Client: The target is the Ancillary SecYEG translocon subunit/Cell division coordinator CpoB TPR domain-containing protein from Nitrosomonadales, possibly just one domain.

Target sequence: MSAIASLQLANILAEEKNYEAALKLLEAPHDAGFEGLFSDLKGDVLVALGKKAEAKTAYENALLKLDMDGKYRSLTQQKLEALG

Starting antibody Fv, numbered sequentially along each chain: VH: QVQLQQSGAELVRPGTSVKMSCKAAGYTFTKSQMGWIKQRPGHGLEWIGDINPDSGYVNYNEKFKVKATLTADTSSVTAYMQLSSLTSEDSAIYYCTREGKWSFEYWGQGTLVTVSA VL: DIVMTQSPSSLAMSVGQKVTLSCKSSQSLLWPSLKENELAWYQQKPGQSPKMLVYFASTRASGVPDRFIGSGSGTDFTLTISSVQAEDLADYFCQQSYTDSLTFGAGTKLELK

A model of the two together, with the target as the first chain:
């Protein structure tokens, strides 16, 4: 399954509150170019699972991989700070 | 204002099971995790696990994964904990707590469980 | 699991005295990117449920008197009661949330002389 398709399916599963299945997809191997987006969504899913420490790690990894001026990076930073 | 009302004290025999309840009020039940804490006299506090009432997902302390079963019923706004195969080591006060971002912010009054032969 | 060690196990104090309670963790609780220590303090009065006093090692919870001062970083933390009141006689617990496997210290019992 392509990285885009996996990310789209993980979003759908998360919206349906099927967080364990979403996390499984997000932890599977994927194109390194998508790591920022995968890690960001993984953080959201981990928060929903109550795994706050793991969520912080996932958001930090997302921030390392997302474009500095991108809209997603700003949102990811806000989510990390909300955990702290 | 947040309120957590726990079920009454239990006197039970070894080898049996007990199920206790924690009825929530004053907040949106599905928006916060419900934690459970064990306190034995003289032994401090132990985190048992927590449940997301919306998804039913449970995080267990590995020490309690076989001992405890956490459930929640959104229609009755109640969280439950069942303890199985009871021994004297299970005699304790058990608290439910609504988990905040940073800590255990709101606590029920506790349910005393006494396991006696 | 992170082991939380509290000392002393108990102490007796007179009203008005300064009390310092120690909590040590088996590993650092400092989250470097947030500059945040994942440590909370709770008070439990006889016959009552625990009550949060401090989170993030030093941030006082709403409604907690100024005499309760949390401090420390990394592995060494203290809760100071600057002038003990009669109503402060309780058990005090520290708790880490640095990992998702939450753990508490064994507690310190504060008694009135």

Consultant: All structures and binding effects here are computed, not measured.

Client: In the first trial, does VL S33F make a stronger or weaker binder?

Consultant: Much weaker, by prediction. VL Ser33 hydrogen-bonds to target Glu60, which phenylalanine cannot do. No reliable pose emerges, so that loss is only a possible cause.

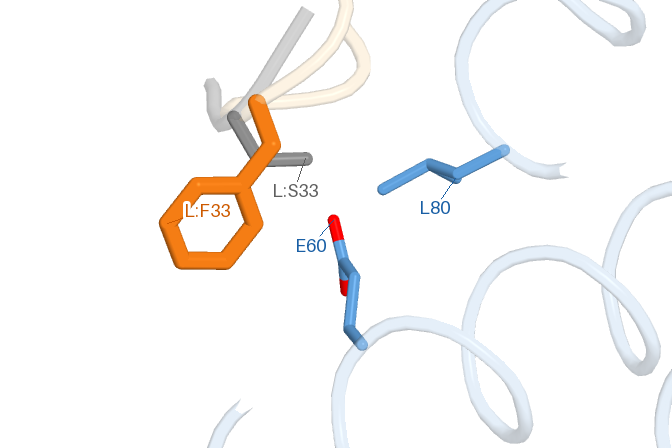
VL S33F, overlaid on the parent's pose near target Glu60 and Leu80, with the old side chain gray, the new orange and target residues blue. Only one of the repeated predictions is pictured each time, with dashes for its possible hydrogen bonds; some don't hold up in repeat predictions, and the text doesn't count them.

Client: Is VL S33F with VL F56Y and VH Y57L an improvement?

Consultant: No, a predicted step backward. In the parent sequence, VH Tyr57 lies against target Glu20, Leu49 and Lys51, and VL Phe56 against Gly84. Leucine may cover less surface, but the variant's pose is uncertain.

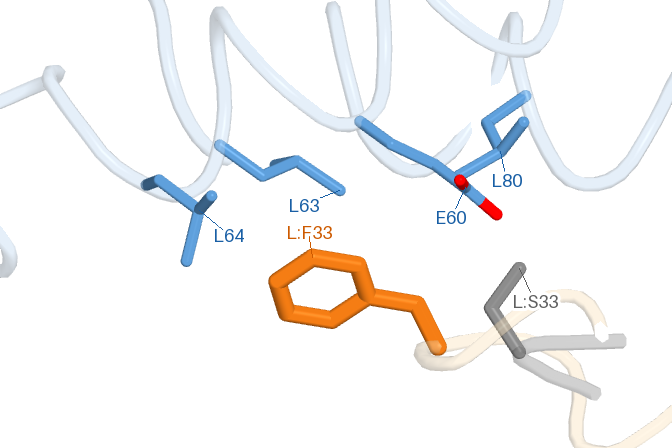
VL S33F with target Glu60, Leu63, Leu64 and Leu80.

Client: Are VL S33F, E36K and Y98R together beneficial?

Consultant: Yes, they are predicted to help, and all carry forward. VL Phe33 trades serine's Glu60 bond for packing on target Leu80 and Glu81, while VL Trp31 gains Leu80, Leu83 and Gly84. That nonpolar contact may outweigh two apparent costs: VL position 36 loses its salt bridge to target Lys56, and VL Arg98, replacing a tyrosine that grazed Ala53, puts positive charge near that lysine. Since S33F alone fares badly, context evidently matters.

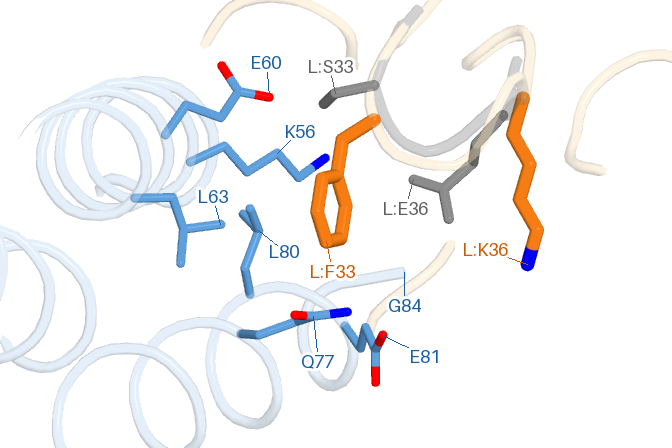
VL S33F and E36K with target Lys56, Glu60, Leu80, Glu81 and Gly84.

Client: Stronger or weaker with VH N52Y, S55F and N59M?

Consultant: Far weaker in the model, with no dependable pose. VH Asn52 and Asn59 hydrogen-bond to the target backbone at Ala48 and Leu49, while VH Ser55 brushes Tyr19. Bulkier, less polar replacements probably suit this exposed backbone poorly.

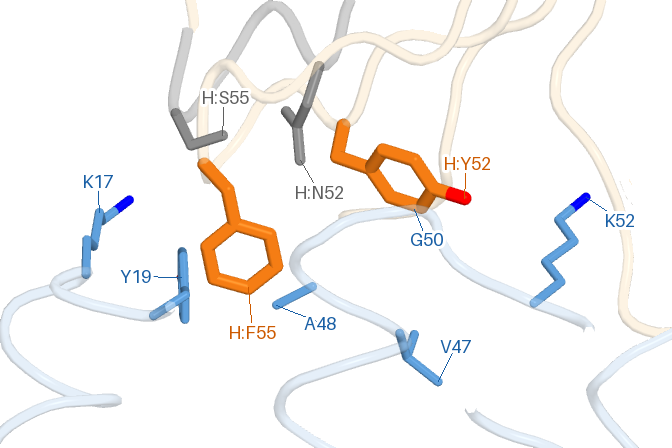
VH S55F and N52Y with target Tyr19, Val47 and Ala48.

Client: Do VH Q33W and K101N improve on the parent sequence?

Consultant: No, the prediction is a large step backward. VH Gln33 skims target Leu49 and Gly50, and VH Lys101 bonds to the backbone of Ala82 and Gly84. Tryptophan might crowd the site or asparagine fall short, but no trustworthy pose settles it.

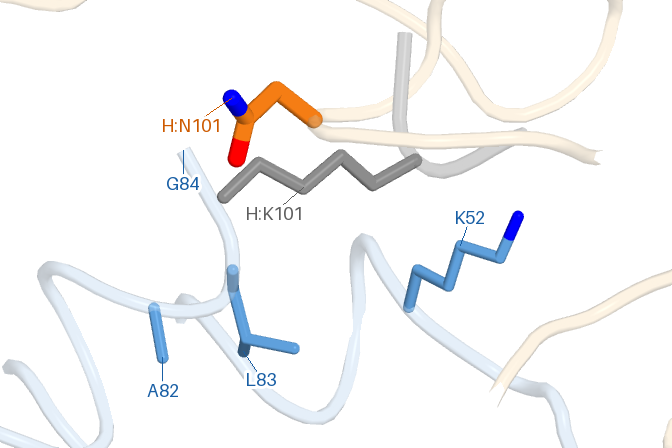
VH K101N with target Ala82, Leu83 and Gly84.

Client: Is VH Y57M with VL F33T beneficial?

Consultant: No, it is predicted to be very detrimental. The rings covering target Leu49 and Leu80, respectively, both disappear. Lost packing is plausible, though the variant cannot be placed reliably.

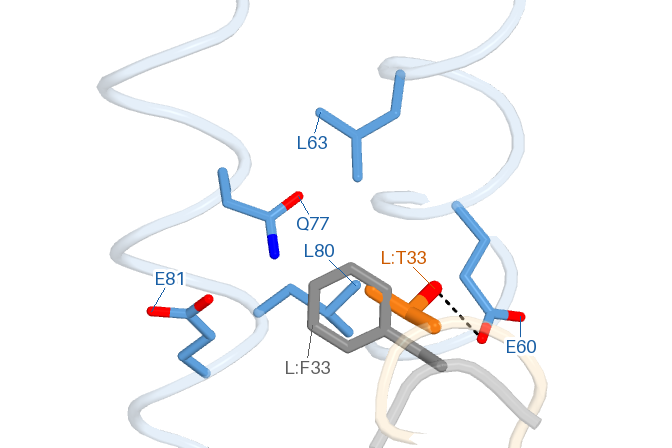
VL F33T with target Leu80 and Glu81.

Client: Stronger or weaker with VH N59D and VL L34M?

Consultant: Much weaker, as computed. VH Asp59 loses the bond to target Leu49's backbone and only grazes Lys51, perhaps because aspartate lacks asparagine's hydrogen-bond donor. VL Met34 contacts Glu81 instead of Gly84, and VH Lys101 loses its Ala82 bond.

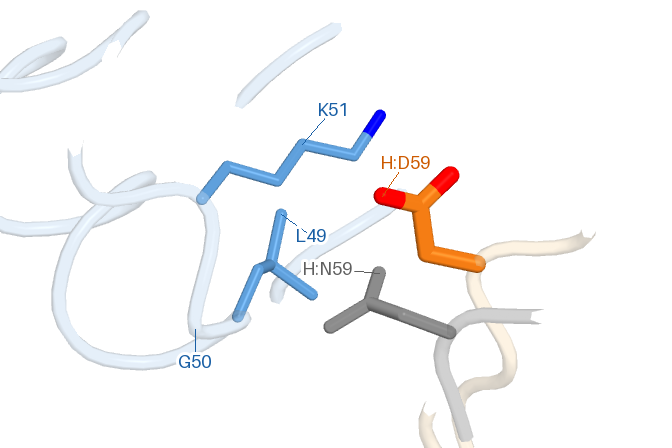
VH N59D with target Leu49, Gly50 and Lys51.

Client: Are VH N52Y, VL F33M and VL E38Y an improvement?

Consultant: No, a modelled setback. VH Tyr52 rests on target Ala48 without asparagine's backbone bond. VL Met33 keeps Leu80 and swaps Glu81 for Glu60, while VL Tyr38 replaces a salt bridge to Lys56 with hydrogen bonds to Lys56 and Gly84. VL Trp31 leaves Leu80 and Leu83, which may offset the gains.

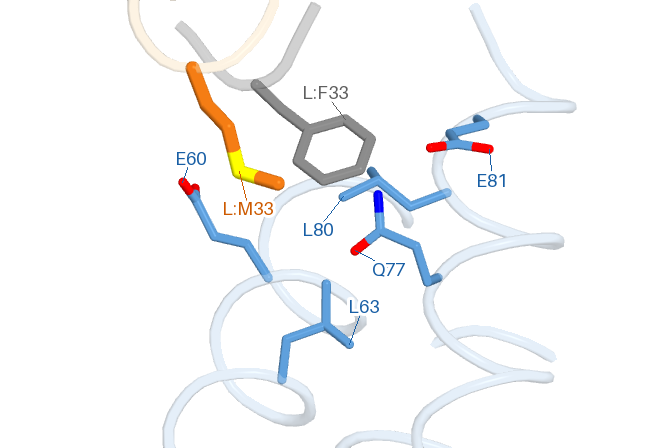
VL F33M with target Glu60, Leu80 and Glu81.

Client: Does VH Y57N with VL D100T benefit binding?

Consultant: No, it is expected to do considerable harm. VL Asp100 hydrogen-bonds to the backbone of target Lys52, Ala53 and Glu54, at the start of a helix, where exposed amide groups suit a carboxylate. Threonine may substitute poorly, but the VH Tyr57 ring also goes, and the pose is unresolved.

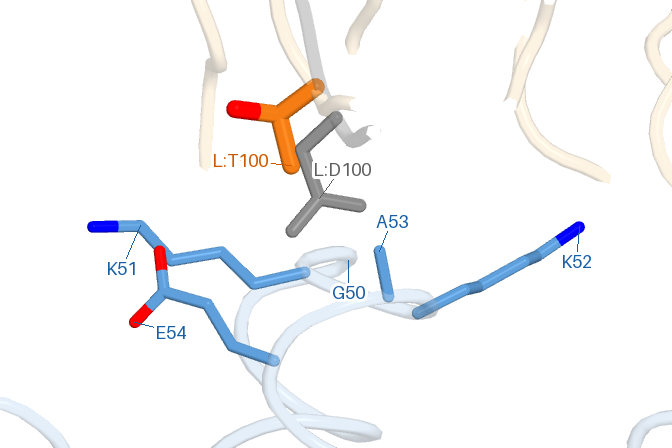
VL D100T, overlaid on the parent's pose near target Lys52, Ala53 and Glu54.

Client: Stronger or weaker with VL L34K and D100W?

Consultant: Far weaker by prediction, without a reliable pose. Lysine replaces a leucine resting on target Gly84. Tryptophan removes VL Asp100's like-charge pairing with target Glu54, but probably sacrifices those backbone bonds too.

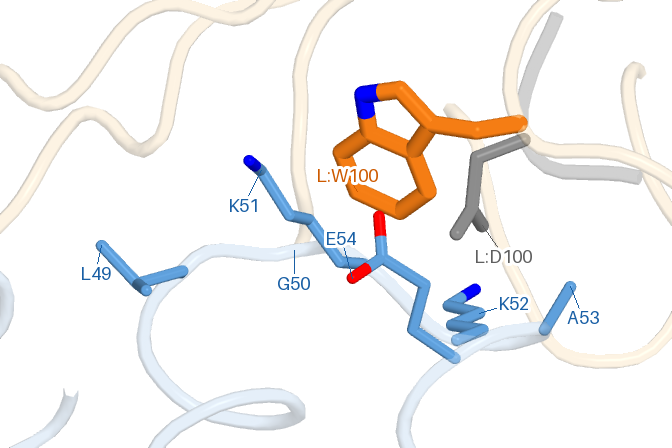
VL D100W, overlaid on the parent's pose near target Lys51, Lys52, Ala53 and Glu54.

Client: Is VH V58A an improvement?

Consultant: Yes, a predicted improvement, and it joins the parent sequence. Neither side chain steadily touches the target, so contacts don't explain it. An indirect effect on neighbouring VH Tyr57 and Asn59 is conceivable.

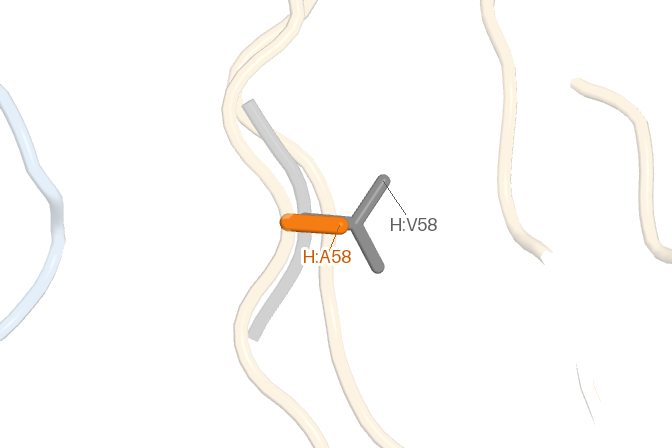
VH V58A, with no target residue close enough to draw.

Client: Are VL P32V and F56Y beneficial?

Consultant: Yes, the model favors them, and both stay. VL position 32 has no steady target contact either way, and VL Tyr56 touches Gly84 less than phenylalanine does. Elsewhere, VH Tyr57 gains a hydrogen bond to target Glu20 and VH Lys101 settles against Gly84, suggesting an indirect benefit.

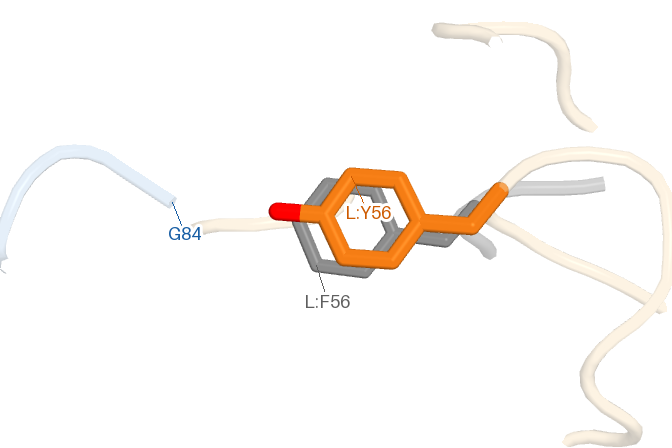
VL F56Y with target Gly84.

Client: Stronger or weaker with the reversions VH A58V, VL F33S and VL Y56F?

Consultant: Weaker, in the prediction. VL Ser33 regains its bond to target Glu60 but gives up phenylalanine's packing on Leu63, Leu80 and Glu81. VL Phe56 returns to Gly84, VH Val58 makes no steady contact, and VH Tyr57 loses its Glu20 bond. The uncovered leucines may matter, though no reversion is isolated.

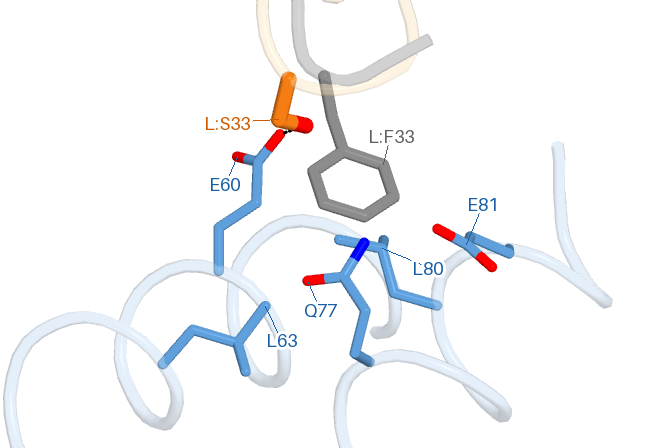
VL F33S with target Glu60, Leu63, Leu80 and Glu81.

Client: Do VH N52L, VL L34Y and VL E38N improve matters?

Consultant: No, they bring a large computed decline. VL Tyr34 spreads from target Gly84 across Lys56, Leu80, Glu81 and Leu83, adding backbone bonds, but VL Trp31 loses Leu80 and its Glu60 bond. VL Asn38 forfeits the Lys56 salt bridge, and VH Leu52, like asparagine here, only brushes Ala48. Tyrosine may be competing with its neighbours for surface.

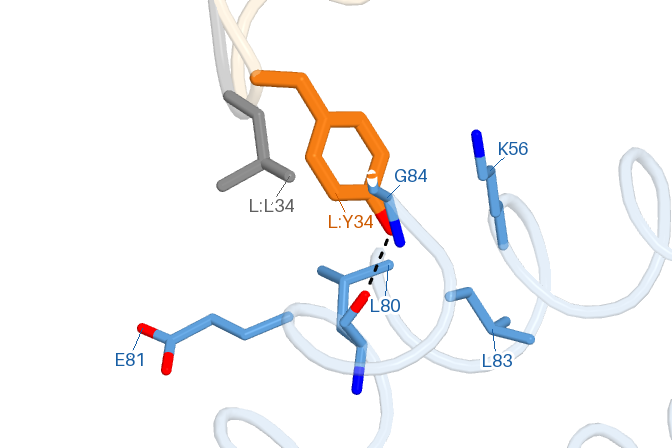
VL L34Y with target Lys56, Leu80, Glu81, Leu83 and Gly84.

Client: Are VL L34N and E38P beneficial?

Consultant: Yes, a predicted benefit, and both are kept. VL Asn34 turns leucine's packing on target Gly84 into a backbone hydrogen bond. VL Pro38 abandons the Lys56 salt bridge, and the Glu20 and Glu60 bonds from VH Tyr57 and VL Trp31 go too. However, VH Gln33 and Asn52 gain backbone bonds to target Gly50 and Val47, which may compensate.

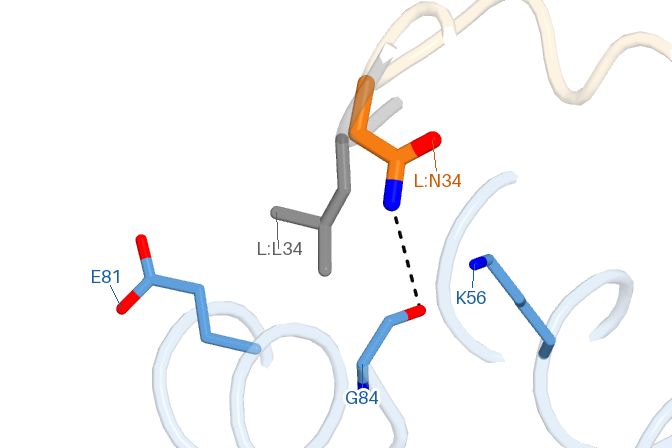
VL L34N with target Lys56, Glu81 and Gly84.

Client: Stronger or weaker with VL F33I and D100T?

Consultant: Much weaker, as modelled, with an uncertain pose. VL Phe33 now spans target Glu60, Leu63, Leu64 and Leu80. Isoleucine may lack that reach, and VL Asp100's backbone bonds are again at risk.

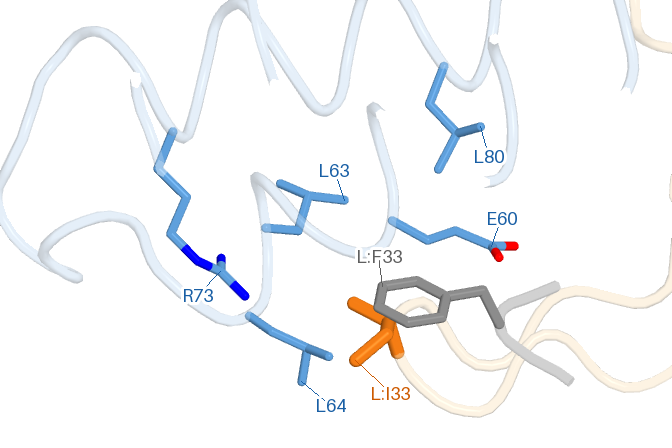
VL F33I with target Glu60, Leu63, Leu64 and Leu80.

Client: Which design is best overall?

Consultant: The one carrying VH V58A and VL P32V, S33F, L34N, E36K, E38P, F56Y and Y98R. It is predicted to bind far better than the start, with a confidently modelled interface.

Final sequence: VH: QVQLQQSGAELVRPGTSVKMSCKAAGYTFTKSQMGWIKQRPGHGLEWIGDINPDSGYANYNEKFKVKATLTADTSSVTAYMQLSSLTSEDSAIYYCTREGKWSFEYWGQGTLVTVSA VL: DIVMTQSPSSLAMSVGQKVTLSCKSSQSLLWVFNKKNPLAWYQQKPGQSPKMLVYYASTRASGVPDRFIGSGSGTDFTLTISSVQAEDLADYFCQQSRTDSLTFGAGTKLELK

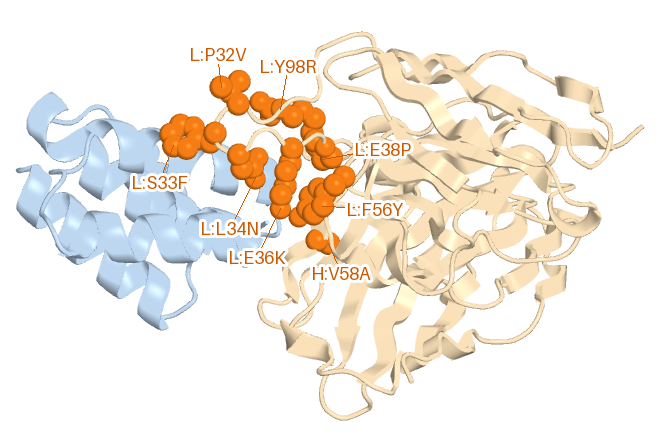
The final complex, with the target pale blue, the binder pale orange and changed side chains as orange spheres.

Client: What does this target want from a binder?

Consultant: The predictions favor polar side chains along its exposed backbone: VH Gln33, Asn52, Ser55 and Asn59 at target Val47 to Gly50, VL Asp100 at Lys52 to Glu54, and VL Asn34 at Gly84. VH Glu99 adds a salt bridge to target Lys52.

They also favor aromatic packing: VH Tyr57 on target Tyr19, Glu20 and Leu49, VH Trp102 and VL Trp31 around Ala53 and Lys56, and VL Phe33 on Leu63, Leu64 and Leu80. That phenylalanine pays off only alongside other mutations, while salt bridges to target Lys56 appear dispensable.

They discourage replacing VL Asp100, VH Tyr57 or the VH asparagines at 52 and 59, and adding bulk near the target's Gly50 loop. Those warnings come from combined mutations, so each position's share remains an inference.